Mutating a nanobody against a bacterial acetyltransferase

The target is a bacterial GCN5-related N-acetyltransferase.

Target sequence: MPLTWREATAADLPLLAEWNHQLIRDEGHRNAMTVPELIERMQGWLRAEYQAIVFCAAGEPVAYALYRHDDESLYLRQFFVRRDRRRLGLGRAAITALRHEIWPQETRLTLDVLCGNTAGIAFWHAVGYRDYCLTLEIPPA

Starting nanobody, numbered sequentially along the chain: QVQLQESGGGLVQAGGSLRLSCAASGSIDATDIMGWYRQAPGKQREFVAISILEYYLVAGSVKGRFTISRDNAKNTVYLQMNSLEPEDTAVYYCNVERGDGDYWGQGTQVTVSA

The predicted pose of the binder on its target:
Amino acid sequence: MPLTWREATAADLPLLAEWNHQLIRDEGHRNAMTVPELIERMQGWLRAEYQAIVFCAAGEPVAYALYRHDDESLYLRQFFVRRDRRRLGLGRAAITALRHEIWPQETRLTLDVLCGNTAGIAFWHAVGYRDYCLTLEIPPA
Amino acid sequence: QVQLQESGGGLVQAGGSLRLSCAASGSIDATDIMGWYRQAPGKQREFVAISILEYYLVAGSVKGRFTISRDNAKNTVYLQMNSLEPEDTAVYYCNVERGDGDYWGQGTQVTVSA
């Protein structure tokens, strides 16, 4: 079946925020924001520096990517595949579309992934990302 | 190791059709990406189409004219090219993306005359 894509609009915000809420839990983030709060944050990002792409198969939204252009790189902030469509093929096909049809060619591509997210790390390595640096923290008391 | 052999290129008049084939030797899994790229004289290699599992993607520049299909039993990917235009003139390369790297064929020439 064909994988297609379109830019997100304000009508997509409830869907994207629901998926972001699931993404936060899937990846183990310490973020406790509710779906209404995530809608508001996503809206703010899309009005400013971020762009979002919705991927569709058989007329249904199946994944999204949220990213921004930095001076010399393109930062991918969120990438989510619908939980009932999680097979290696869909995620890799979506990244192929981003790299070849959506994003500027020959641009440095960056993202962050939590150290404990071993499945996510393996996925990003398989699609061509490699480790660059580590963010270290002293958690607050 | 994977070796790729393209076939089906040639000369065709504008409006015509061609079907490219690429047979892979070696181990190819349905979860590996098989696809087509092309390079016109003086241009960078560009994406044409990929197939993985039940999904496919076709470049916007050829959408509606080109169709990709795959026969996993034969480790073969096909590119059906319809309504060909002179701008489609290029060397077409078969590609397989695996976890251990990318594999490329030697390419097949497609020339579309006005």

Every structure and outcome here reflects a computer model's view of the interface, and none is a lab measurement.

The E97Q mutation is predicted to spare affinity for the target. In the binder's CDR3, E97 only grazes target R92, while the neutral glutamine hydrogen-bonds to that arginine's backbone. The new bond brings no clear gain, so the starting design remains the parent sequence.

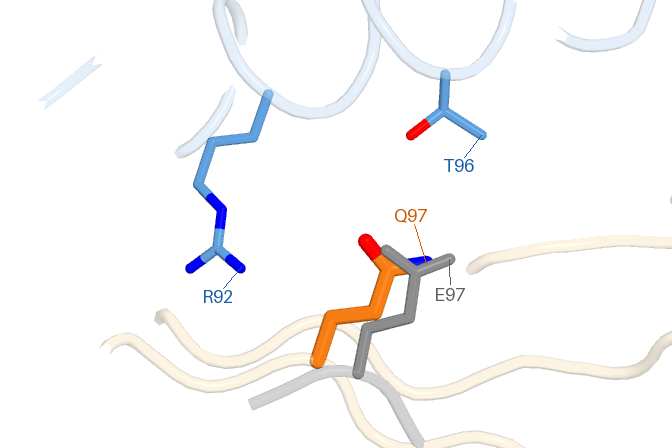
E97Q with target R92 and T96, showing the old side chain in gray, the new one in orange and target residues in blue. The close-ups each come from a single predicted structure, whose polar contacts are dashed; some don't hold up in repeat predictions, and the text doesn't count them.

The binder bearing I50L+A59Y is expected to stick to the target far worse than the parent sequence. Both positions are in CDR2. I50 rests against A93 and T96 on a target helix, but leucine, which branches farther from the backbone, keeps only T96. Tyrosine leans on target E101, which A59 hardly reaches. Either the lost contact or the added bulk could be responsible, and the pair is dropped.

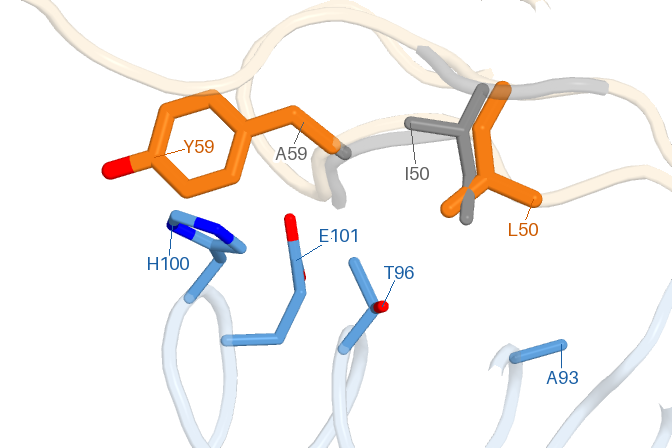
I50L+A59Y with target A93, T96, H100 and E101.

With L57P+A59R, predicted binding weakens sharply. Binder L57 lies against target T96 and A97, but the model cannot place this variant with confidence, so its contacts are unknown. Proline restricts the backbone and arginine adds a long, charged side chain, and either might disturb CDR2. Neither is kept.

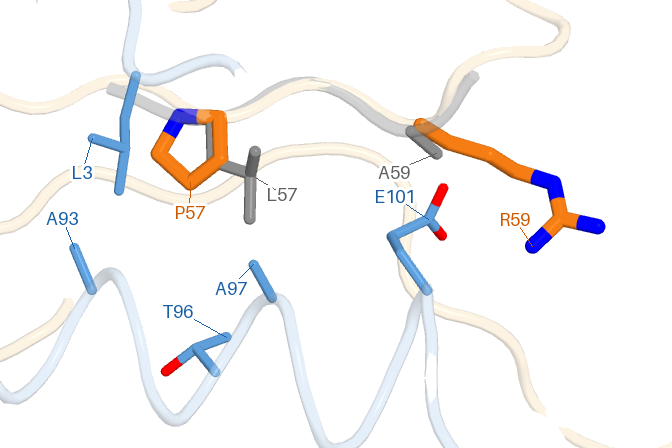
L57P+A59R laid onto the parent sequence's pose, with target L3, A93, T96, A97 and E101.

E54Y+Y55P likely makes a poorer binder than the parent sequence. In CDR2, Y54 keeps the backbone hydrogen bond to target M1, adds another to L88, and nestles against target M1, L88 and L90. Proline gives up Y55's contact with target M1 and sits by G89, L90 and A93. Elsewhere, binder I52 reaches target A93, and binder E97 forms a salt bridge with target R92. These gains don't explain the decline, though losing the ring at 55 or stiffening the loop might. The parent sequence stays.

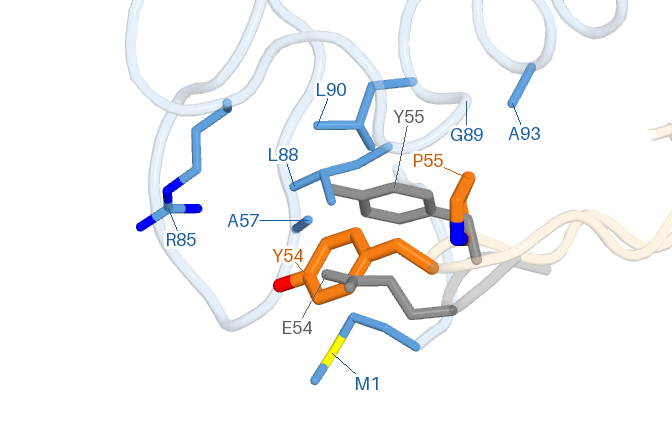
E54Y+Y55P with target M1, A57, R85, L88, G89, L90 and A93.

The I50M mutation boosts predicted affinity for the target. Methionine meets the same target residues as isoleucine, A93 and T96, and binder L53 now touches target G89. A flexible, unbranched side chain may fit this helix face better than the branched isoleucine or leucine. This variant becomes the parent sequence.

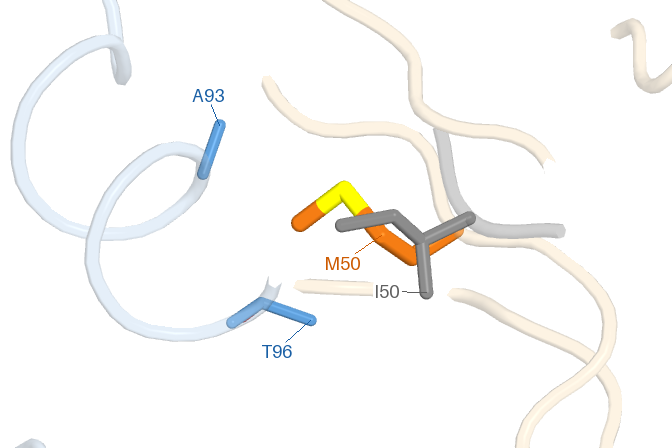
I50M with target A93 and T96.

The binder bearing Y55W is modelled as sticking to the target about as well as the parent sequence. Y55 now lies among target M1, L88, G89 and L90. Tryptophan keeps M1, G89 and L90, extends to target L3 and A57, and swaps side-on contact with L88 for a hydrogen bond to its backbone. Binder L53, meanwhile, loses target G89. This largely nonpolar patch seems to accept a bigger ring without rewarding it, so tyrosine stays.

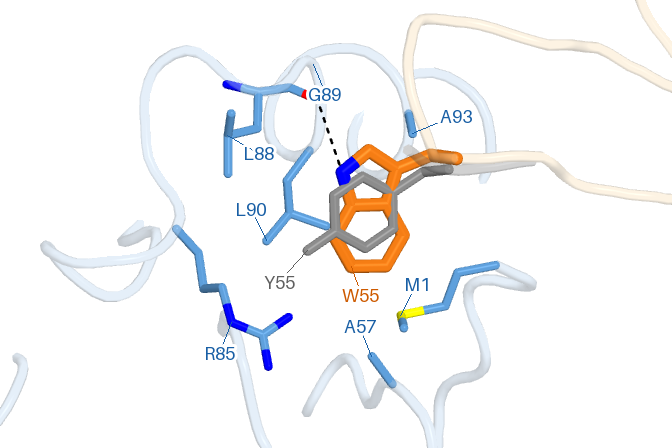
Y55W with target M1, A57, R85, L88, G89, L90 and A93.

With I33L, computed binding weakens. In CDR1, I33 presses against target R92, whose long side chain offers a nonpolar stem beneath its charged tip. Leucine only brushes target R92 and T96, and binder Y55 slips off target L88. The two side chains are the same size, which suggests that shape matters here. I33 is retained.

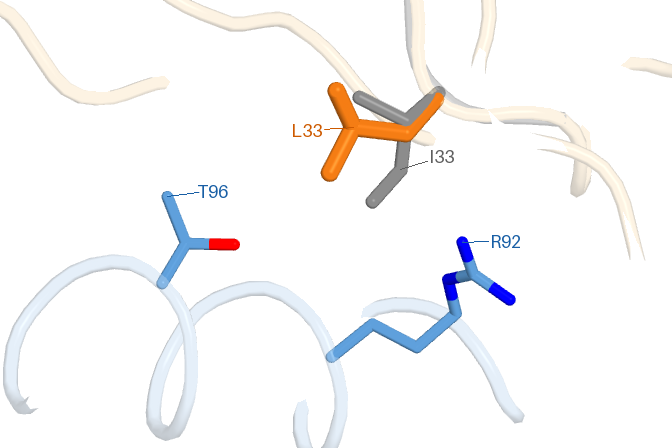
I33L with target R92 and T96.

I33D+M50I gives a binder likely on par with the parent sequence. Aspartate replaces the nonpolar contact with a salt bridge to target R92, while the restored I50 loses target A93 and scarcely meets T96. Binder I52 picks up both of those residues, and framework F47 loses target T96. Since methionine beat isoleucine at 50 earlier, the salt bridge may be offsetting a loss, but I33D is not tested alone. The parent sequence is unchanged.

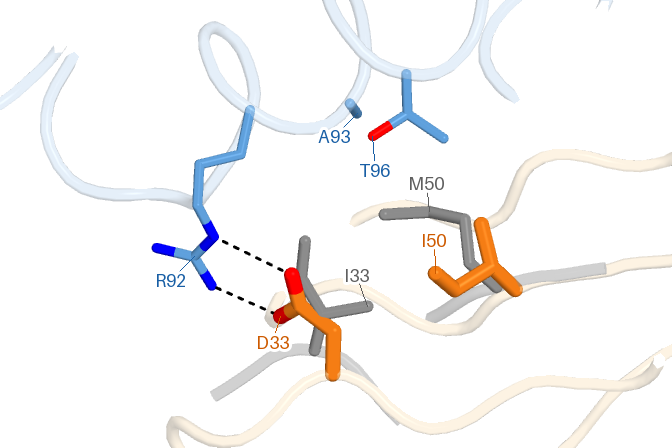
I33D+M50I with target R92, A93 and T96.

The I33W mutation is predicted to severely compromise affinity for the target. Tryptophan still lies against target R92, but its neighbors suffer: binder M50 loses target T96, binder I52 loses target R92, and binder L53 loses target G89. The large ring probably pushes CDR2 away from the helix, and it is not adopted.

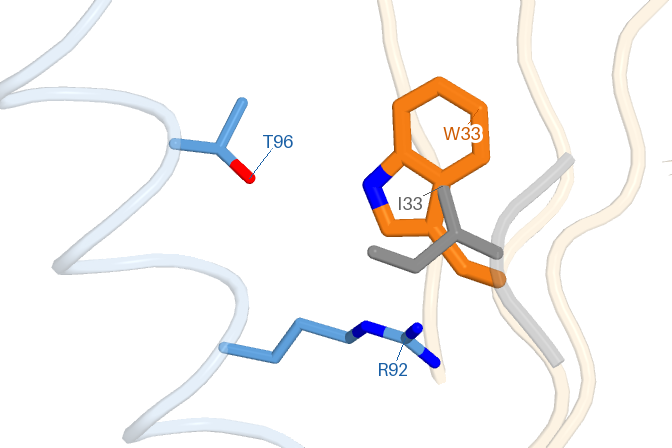
I33W with target R92 and T96.

The binder bearing Y55H should, by the model, stick to the target worse than the parent sequence. Histidine hydrogen-bonds to the backbone of target L88, but of the surface that tyrosine covers, it keeps only L90. Binder L53 also loses target G89. Tryptophan makes the same hydrogen bond and holds its ground, so the smaller, more polar ring probably covers too little of the patch. Y55 stays.

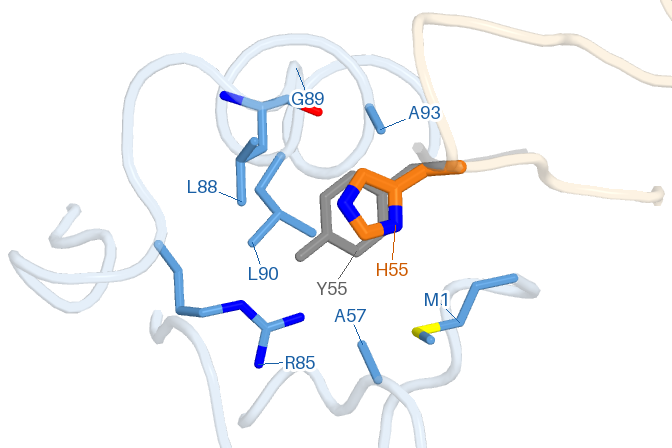
Y55H with target M1, A57, R85, L88, G89, L90 and A93.

With Y56K, modelled binding weakens. The backbone of this CDR2 residue hydrogen-bonds to the backbone of target M1 and L3, and lysine preserves that pairing. What disappears is the ring's contact with target M1 and P2. A flat aromatic face likely suits these nonpolar residues better than a flexible, charged chain does, and Y56 is kept.

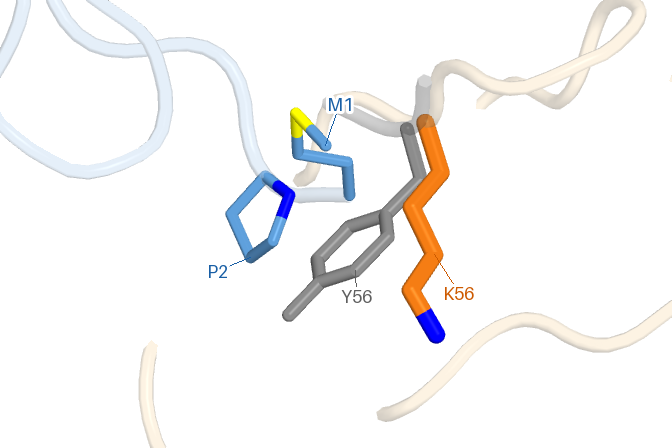
Y56K with target M1 and P2.

L57F in the binder likely makes it better than the parent sequence. Phenylalanine keeps leucine's contacts with target T96 and A97 and also reaches target L3 and W5. The ring appears to fill a hydrophobic space between the helix and the target's N-terminal stretch. L57F joins I50M in the parent sequence.

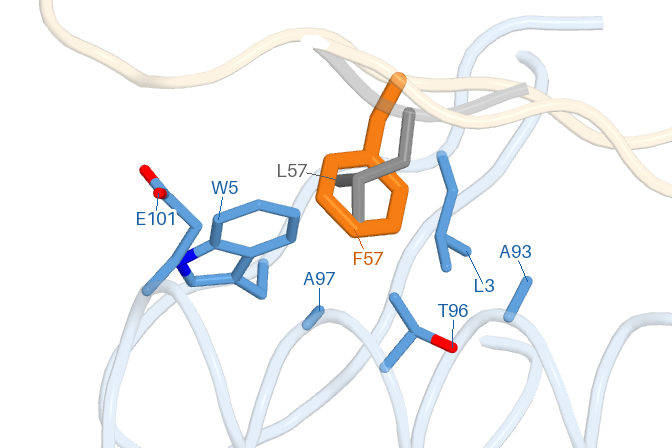
L57F with target L3, W5, A93, T96, A97 and E101.

The L53N+E54I mutations boost computed affinity for the target. At the tip of CDR2, asparagine gives up L53's contact with target G89 but stays against target L88 and hydrogen-bonds to its backbone. Isoleucine keeps the backbone bond to target M1, and its side chain rests on M1 where glutamate's rested on L88. A polar group meeting exposed backbone and a nonpolar one meeting methionine are both plausible gains, though their shares can't be separated. Both enter the parent sequence.

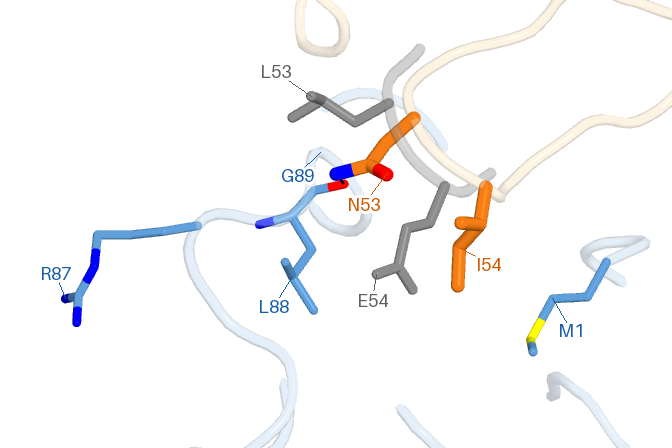
L53N+E54I with target M1, R87, L88 and G89.

The binder bearing I54E+Y56T is predicted to stick to the target far worse than the parent sequence. The backbone bonds to target M1 and L3 survive, but E54 loses side-chain contact with M1, and the small T56 covers neither M1 nor P2. Binder F57 also loses target L3. Backbone pairing seems insufficient without nonpolar cover over the target's N-terminus, and both mutations are discarded.

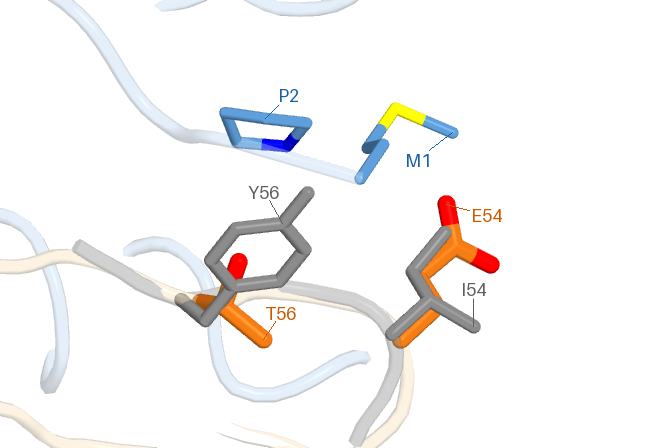
I54E+Y56T with target M1 and P2.

With Y56I+F57H, expected binding weakens greatly. I56 keeps the backbone pairing and touches target P2, but no longer covers M1. Histidine hydrogen-bonds to the backbone of target L3 and stays beside W5, yet loses the nonpolar contacts with target L3, T96 and A97. A new salt bridge between binder D32 and target R92 does not rescue the variant. Lost hydrophobic contact at either position could explain the drop, and the parent sequence stands.

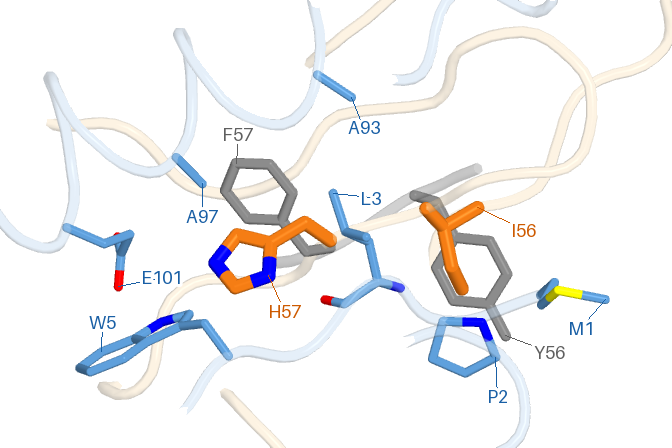
Y56I+F57H with target M1, P2, L3, W5, A93, A97 and E101.

The best design overall carries I50M+L53N+E54I+L57F, all in CDR2. It is predicted to bind far better than the starting nanobody, with a confidently modelled interface.

Final sequence: QVQLQESGGGLVQAGGSLRLSCAASGSIDATDIMGWYRQAPGKQREFVAMSINIYYFVAGSVKGRFTISRDNAKNTVYLQMNSLEPEDTAVYYCNVERGDGDYWGQGTQVTVSA

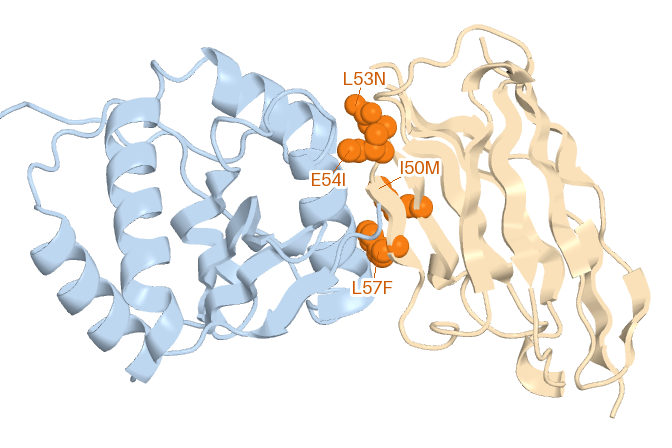
The final complex, with the target in pale blue, the binder in pale orange and the side chains that differ from the start as orange spheres.

For this target, the predictions favor a CDR2 that pairs with the N-terminal backbone through binder positions 54 and 56 and covers the nonpolar surface nearby. They favor methionine at 50 against target A93 and T96, tyrosine or tryptophan at 55 by target M1 and L90, tyrosine at 56 over target M1 and P2, and phenylalanine at 57 between target L3, W5 and the helix. Asparagine at 53 and isoleucine at 54 are favored as a pair. Around this core, binder T31, I33 and I52 hold target R92, while framework Y37, F47 and G60 meet target H100 and E101, although of these only position 33 is varied.

The predictions disfavor leucine or tryptophan at binder position 33, histidine at 55 and lysine at 56. Proline at 55 or 57 and large residues at 59 also look risky, though they appear only alongside other mutations. Above all, the modelled outcomes warn against trading away well-fitted nonpolar contact for an extra hydrogen bond.